Reshaping a minibinder against a Micrococcales deaminase

The surface we are looking at belongs to a deaminase from Micrococcales. It combines aromatic and aliphatic side chains from several helices, short stretches of strand, and loops rich in glycine and aspartate. A 69-residue minibinder covers it, mostly with its fourth helix.

The target: MAQLIYSSIASLDGYIADADGNFDWSMPDHEVHSAVNEQFRSIGTQLIGRRLYEIMSFWDTAQDDDPTMAEFAALWADSDKIVYSSTMPEVTAPRTRLERDFRADDVQHLKRVADRDLSIGGPELAAHALRAGLVDEIRIYTSPVIVGGGTALWPADLRLDLELIEERRFGNGVVYTGYRVR

The starting binder: SLTDKVADFLKEARFNEEQLEYILSLPEDEALKYLSDMVDEHGGTFTPREIFFLYFFILFLFYILFRDD

Predicted complex (target, then binder):
Amino acid sequence: MAQLIYSSIASLDGYIADADGNFDWSMPDHEVHSAVNEQFRSIGTQLIGRRLYEIMSFWDTAQDDDPTMAEFAALWADSDKIVYSSTMPEVTAPRTRLERDFRADDVQHLKRVADRDLSIGGPELAAHALRAGLVDEIRIYTSPVIVGGGTALWPADLRLDLELIEERRFGNGVVYTGYRVR
Amino acid sequence: SLTDKVADFLKEARFNEEQLEYILSLPEDEALKYLSDMVDEHGGTFTPREIFFLYFFILFLFYILFRDD
Repeated sequence: MAQLIYSSIASLDGYIADADGNFDWSMPDHEVHSAVNEQFRSIGTQLIGRRLYEIMSFWDTAQDDDPTMAEFAALWADSDKIVYSSTMPEVTAPRTRLERDFRADDVQHLKRVADRDLSIGGPELAAHALRAGLVDEIRIYTSPVIVGGGTALWPADLRLDLELIEERRFGNGVVYTGYRVR
Repeated sequence: SLTDKVADFLKEARFNEEQLEYILSLPEDEALKYLSDMVDEHGGTFTPREIFFLYFFILFLFYILFRDD
């Protein structure tokens, strides 16, 4: 059965951007970027919102001779995409389908039949999956900063019990932690 | 590495959500011009290929931060 994985970069106190909209503190260096690519090699399906889909369509046709960017572009191109939007026109991109609503029972079925793991993107979309108990793994790259507010990584009023399954320290002070959701 | 160079630049420039949203609203050619001007304004020295890589890196940042409307 495929795992649904939520991944992000965040501050130590759980924000993806501070109250002023700053996220300069979260810039992945080469070592972190390479690690993100490694994590995405097992992902066969991306669950995404409209905005992420529209922007990432650039990666379907972009070419760069930098190995790290070229690998990410290939990983994106070789995955299936499910776009969640109630207002978006029909999609024509390869390996892409549009869903008007995020439905827990549809995602549960997808996890049973998919041959590779699923990634979910964006804190708003991920909050639906987290509240529905659909997320199996949480993969966080923690920046060594406390920002005191802003755009939260986690939805309010959520309790999850976690098992640490992997950790790694980076040279820039970022710490990766992988958790299984109990 | 080129990733380290662009990451360091964005940290120094205090790259933020407002700038990210603006760049993402532009056609590619206008986004590249905006980035070139920003680099010049901060005293940076980037080739056109490095400006393209910076744009590519910004799209990757949006992906890893997973911002949706």

Every structure and binding effect here is a computational prediction, with no experimental measurement behind it. Each candidate edits the best binder so far, which we call the parent.

Candidate 1. We begin with p.Asp4Lys, in the binder's first helix. Asp4 hydrogen-bonds to the backbone of target His30, but lies near the like-charged target Asp29. Honestly, the mutant looks like a step backward in the prediction. Lys4 finds no steady partner, and binder Ser1 loses His30. The hydrogen bond may be worth more than the repulsion costs.

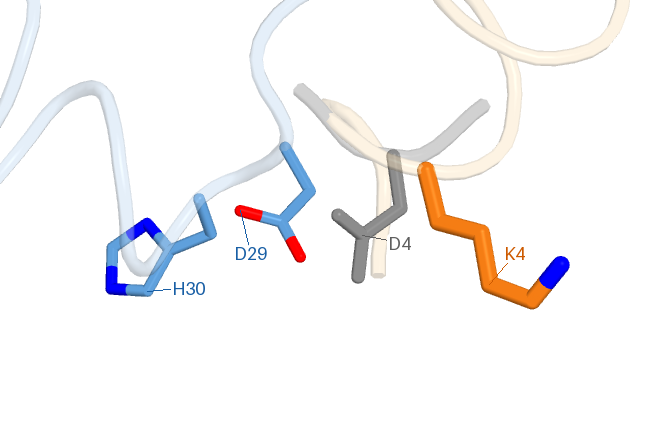
The p.Asp4Lys edit beside target Asp29 and His30, with the old side chain gray, the new one orange and target residues blue. Throughout, dashed lines are the polar contacts of just the one model drawn; some don't hold up in repeat predictions, and the text doesn't count them.

Candidate 2. Next is p.Tyr63Gln, in the fourth helix. Tyr63 nestles among target Phe40, Leu52, Met56, Phe72 and Trp76, and hydrogen-bonds to Gln46. One would expect this variant to bind more weakly than the parent. Glutamine keeps the hydrogen bond, Leu52 and Phe72, but loses the rest, suggesting that this pocket needs a ring to fill it.

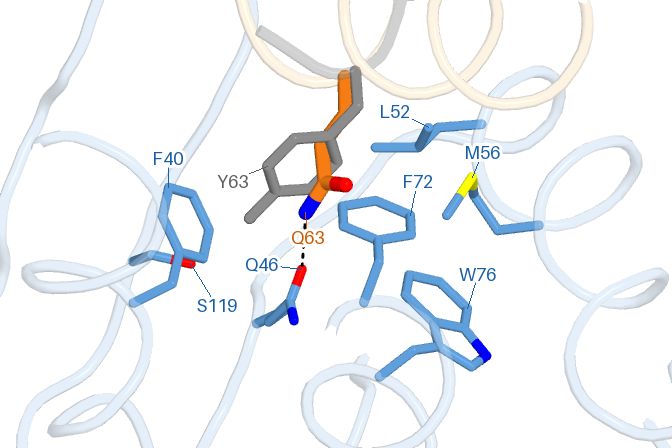
The p.Tyr63Gln edit among target Phe40, Gln46, Leu52, Phe72 and Trp76.

Candidate 3. With p.Arg14Asp we move to a binder loop, where Arg14 forms a salt bridge with target Asp24. Binding-wise, the variant is predicted to be impaired. Aspartate now faces aspartate, so attraction has probably given way to repulsion.

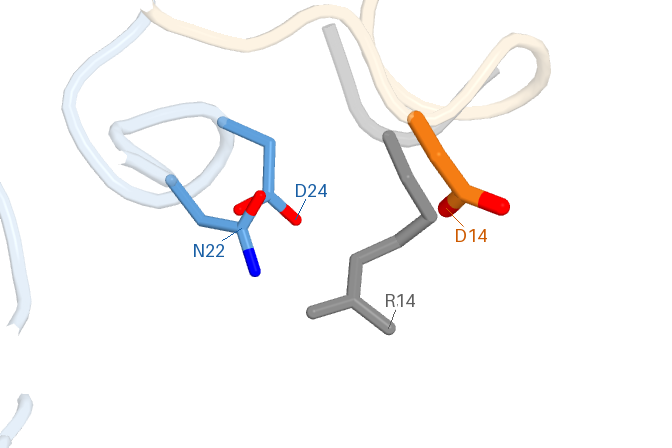
The p.Arg14Asp edit near target Asn22 and Asp24.

Candidate 4. The edit p.Leu10Val shortens a first-helix residue that rests on target Met27. The modelled interface is plausibly less stable afterward. Valine still reaches Met27, but binder Phe15 no longer does, and binder Ser1 and Leu59 lose contacts too. Perhaps leucine holds its neighbours in position better than valine, which is less comfortable in a helix.

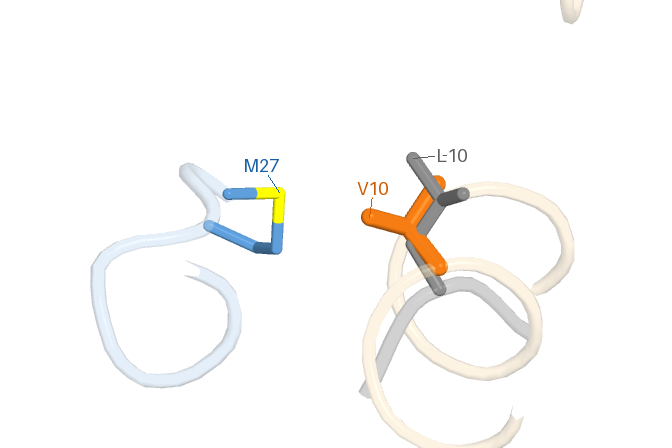
The p.Leu10Val edit against target Met27.

Candidate 5. Back in the fourth helix, p.Phe60Met replaces a ring lying against target His33, Val36, Trp59 and Phe72. Honestly, the computed result looks like a step backward. Methionine keeps His33 and Phe72 and picks up Met69, but leaves Val36 and Trp59. A flexible chain seems a poor substitute for a broad, rigid ring here.

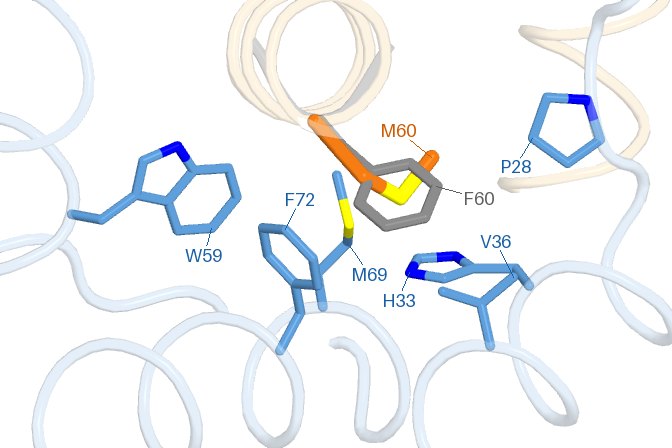
The p.Phe60Met edit amid target His33, Val36, Trp59, Met69 and Phe72.

Candidate 6. Now take p.Leu20Gln, in the second helix, where Leu20 leans on target Phe23. One would expect far weaker binding than the parent's. The model cannot place this variant reliably, so we have no new contacts to read. A polar amide may disrupt the greasy patch around Phe23, or the binder's own fold.

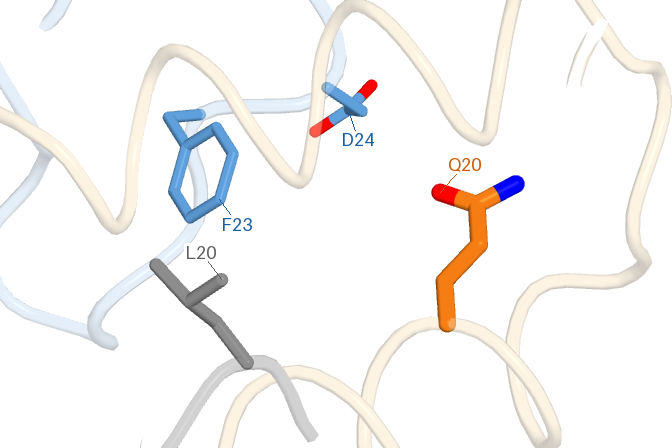
The p.Leu20Gln edit near target Phe23 and Asp24, with the variant laid onto the parent's pose.

Candidate 7. The edit p.Leu65Lys falls late in the fourth helix, where Leu65 also touches target Phe23. Binding-wise, the prediction is improved. Lysine keeps Phe23, lies along target Ile16, and hydrogen-bonds to Ser26 and the backbones of Ile9 and Ile16. Its hydrocarbon stem apparently does leucine's job, while its amino group reaches oxygens that leucine cannot use. This becomes the parent.

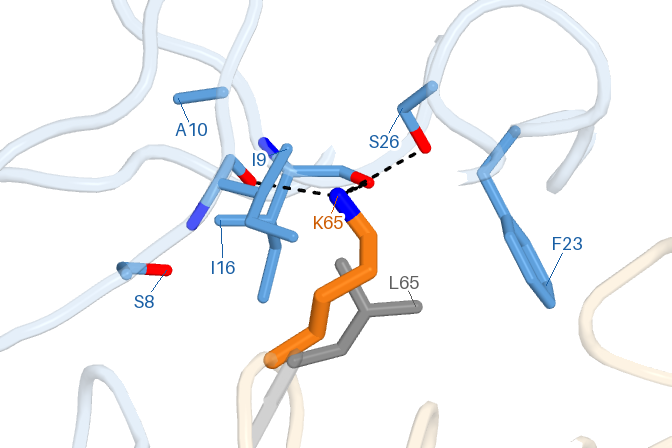
The p.Leu65Lys edit among target Ile9, Ile16, Phe23 and Ser26.

Candidate 8. In the binder's tail, p.Asp68Glu lengthens an acid sitting near target Glu124. The predicted interface is plausibly as stable as before. Glutamate leaves the same like charges close together, which may be why little changes. We keep the parent.

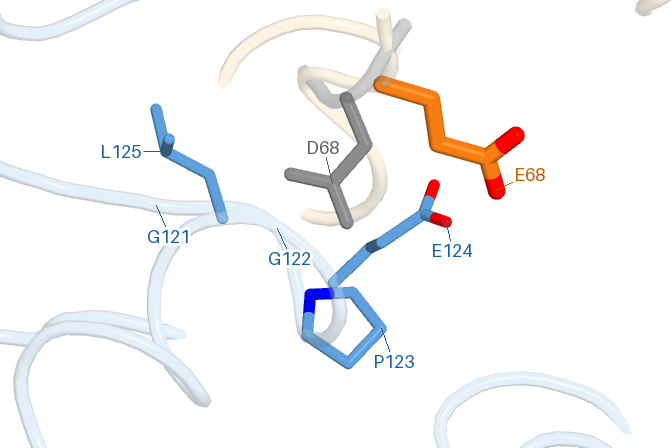
The p.Asp68Glu edit by the target stretch from Gly121 to Leu125.

Candidate 9. Then comes p.Lys11Glu, reversing a first-helix charge where Lys11 touches target Met27. Honestly, the modelled mutant looks like a wash. Glutamate touches Met27 too, so the contact probably depends on the stem more than the charge. The parent stays.

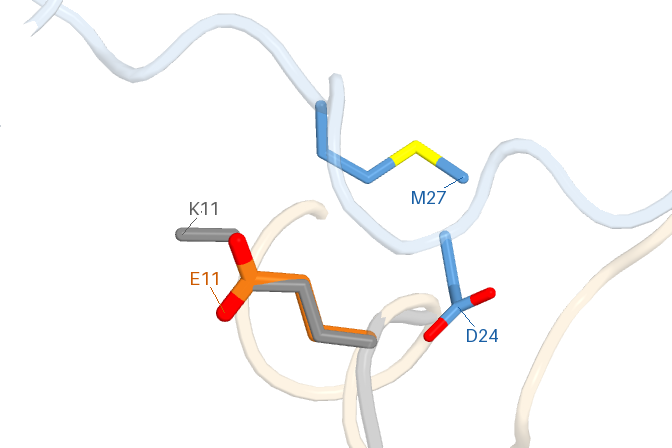
The p.Lys11Glu edit near target Asp24 and Met27.

Candidate 10. Here p.Ser1Arg, p.Arg14Trp and p.Arg67His come together. Ser1 touches target His30, and in this parent Arg14 only grazes Asn22 and Asp24. Arg67, in the tail, lies against target Leu52, Ile120 and Gly121, hydrogen-bonding to Gln46, Ser119 and the Ile120 backbone. One would expect this variant to bind more weakly. Arg1 adds a hydrogen bond to His30 and Trp14 remains peripheral, while His67 abandons arginine's site and just brushes target Ile16 and Arg51. That loss is a likely cause, though no edit is isolated.

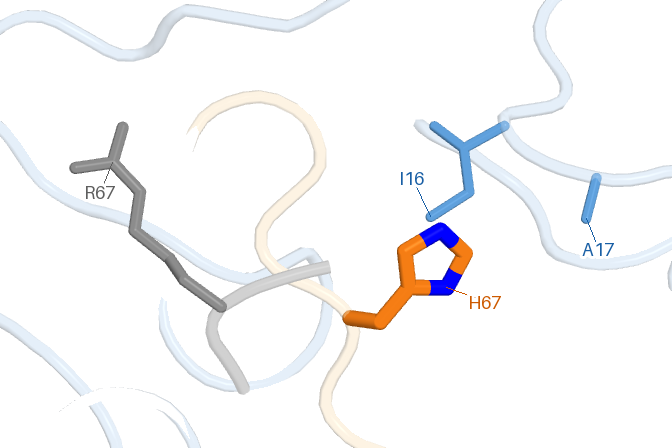
The p.Arg67His edit near target Ile16 and Ala17, with the old binder laid onto the new pose.

Candidate 11. We combine p.Tyr55Phe, p.Phe60Gly and p.Tyr63Glu, all in the fourth helix. Tyr55 touches target Phe58, Phe60 meets His33, Val36 and Phe72, and Tyr63 fills its aromatic pocket beside Gln46. Binding-wise, the variant is computed to be impaired. Phe55 keeps its partner, Gly60 makes almost no contact, and Glu63 loses target Phe40 and Gln46. Removing those rings probably hurts, as it does in candidates 2 and 5, but we cannot divide the blame.

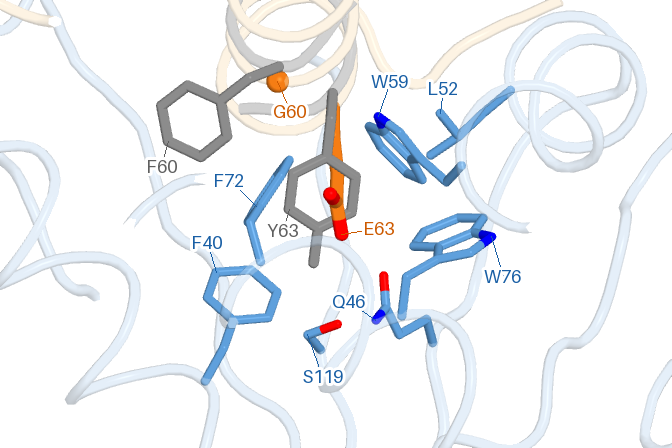
The p.Tyr63Glu and p.Phe60Gly edits with target Phe40, Gln46, Trp59, Phe72 and Trp76.

Candidate 12. Consider p.Thr3Val, p.Lys65Glu and p.Asp68Glu. Thr3 touches target Asp29 and His30, Lys65 engages Ile9, Ile16, Phe23 and Ser26, and Asp68 neighbours Glu124. The modelled interface is plausibly less stable. Val3 keeps its contacts, and Glu68 gains target Gly122 and the Leu125 backbone, still near Glu124. Glu65 retains only Ser26. Since p.Asp68Glu alone looks neutral, suspicion falls mainly on Glu65, whose carboxylate cannot donate hydrogen bonds to backbone oxygens.

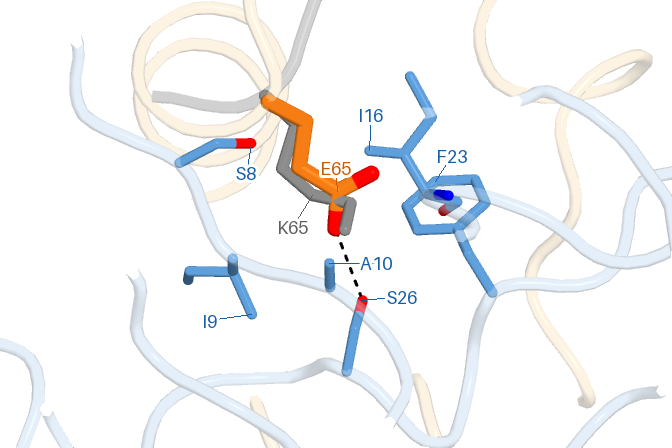
The p.Lys65Glu edit among target Ile9, Ile16, Phe23 and Ser26.

Candidate 13. With p.Asp68Ser we return to that acid beside target Glu124. Honestly, the prediction looks like an improvement. Serine only skims target Gly49, Arg51, Gly122 and Glu124, while binder Arg67 gains a contact with Ile48. The benefit probably comes from removing repulsion, which glutamate here preserves. We carry this forward as the parent.

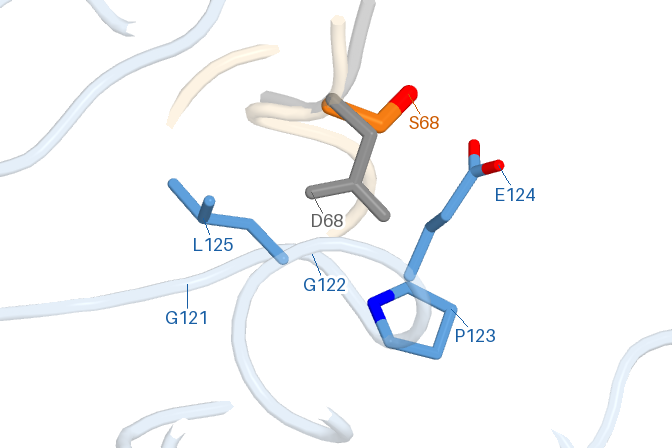
The p.Asp68Ser edit by target Gly122, Pro123 and Glu124.

Candidate 14. Now p.Phe57Tyr, p.Phe62Tyr and p.Tyr63Phe shuffle hydroxyls along the fourth helix. Phe57 touches target Pro28, Phe62 touches Arg51 and Leu52, and Tyr63 hydrogen-bonds to Gln46 in its pocket. One would expect binding about as tight as the parent's. Tyr57 adds a hydrogen bond to the Pro28 backbone, Tyr62 reaches target Ile55, and Phe63 trades its hydrogen bond for contact with Phe40. The rings may matter more than the hydroxyls, or gains and losses may cancel. The parent stands.

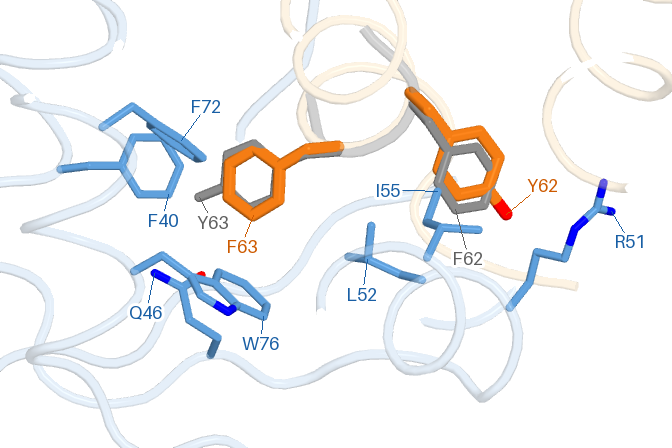
The p.Tyr63Phe and p.Phe62Tyr edits with target Phe40, Gln46, Arg51, Leu52 and Ile55.

Candidate 15. Next we have p.Ser1Pro, p.Phe60Met and p.Lys65Arg. Ser1 touches target His30, Phe60 meets His33, Val36 and Phe72, and Lys65 hydrogen-bonds to Ser26 and the Ile9 and Ile16 backbones. Binding-wise, the variant is predicted to be severely impaired. Pro1 keeps His30, Met60 loses Val36, and Arg65 loses the bond to Ile9. Methionine is unfavorable alone in candidate 5, and bulkier arginine may fit lysine's site poorly, but these modest contact changes do not fully explain so large a drop.

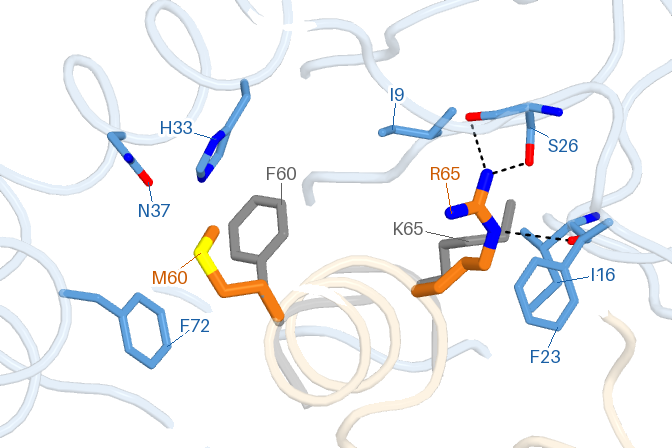
The p.Lys65Arg and p.Phe60Met edits with target Ile9, Ile16, Ser26, His33 and Phe72.

Candidate 16. This one joins p.Phe56Lys, p.Tyr63Phe and p.Arg67Asn. Phe56, in the fourth helix, touches target Phe58, Trp59, Ala62, Met69 and Phe72. Tyr63 and Arg67 both hydrogen-bond to target Gln46, and Arg67 also to Ser119. The modelled interface is plausibly more stable. Lys56 keeps Trp59 and Met69 and hydrogen-bonds to the target's Asp60 backbone. Phe63 gives up its hydrogen bond but reaches Phe40, and Asn67 hydrogen-bonds to the backbones of target Leu47, Gly49 and Gly121. These backbone bonds may explain the gain, although no single edit can claim it. We keep all three.

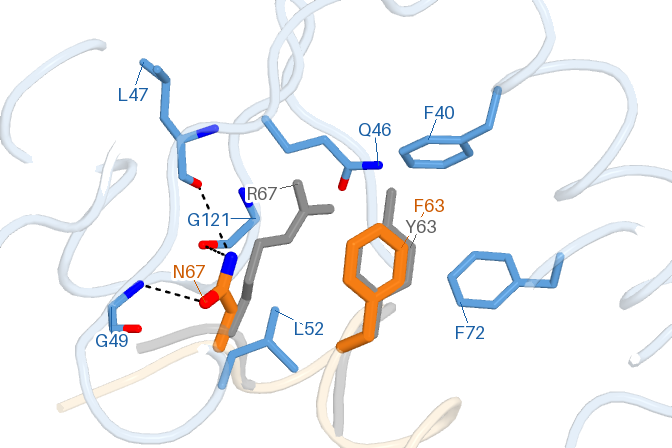
The p.Arg67Asn and p.Tyr63Phe edits with target Phe40, Leu47, Gly49, Phe72 and Gly121.

That makes candidate 16 the overall best, carrying p.Phe56Lys, p.Tyr63Phe, p.Leu65Lys, p.Arg67Asn and p.Asp68Ser. Its interface is confidently modelled, and it is predicted to bind far better than the starting design.

The final binder: SLTDKVADFLKEARFNEEQLEYILSLPEDEALKYLSDMVDEHGGTFTPREIFFLYKFILFLFFIKFNSD

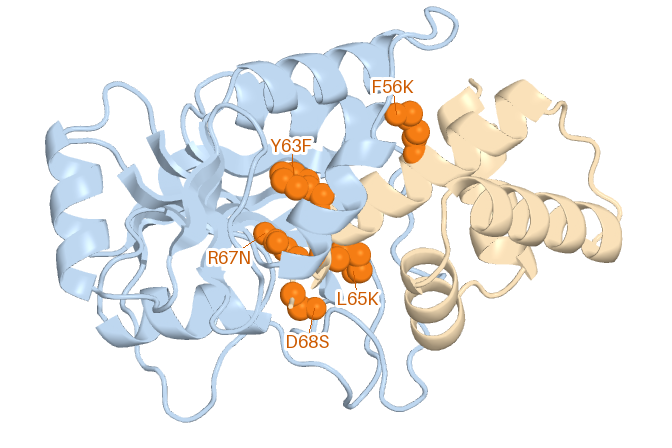
The whole final complex, with the target pale blue, the binder pale orange and the side chains that differ from the start as orange spheres.

So what does this target want? The predictions favor an aromatic centre: phenylalanine at binder position 60, against target His33, Val36 and Phe72, and phenylalanine or tyrosine at 63, in the pocket of Phe40, Leu52 and Trp76. They also favor keeping binder Leu10 on target Met27 and Leu20 on Phe23.

Around that centre, they favor side chains that hydrogen-bond to the target's backbone. Lysine at binder position 65 is the clearest case, with Asp4 worth keeping, and Lys56 and Asn67 supported only as part of a combination. Position 68 does best with small, neutral serine, while 11 tolerates either charge.

The predictions argue against losing the rings at 60 and 63, putting a polar residue at 20, and placing acids at 14 or 68, opposite target Asp24 and Glu124. More tentatively, they discourage glutamate or arginine at 65 and histidine at 67.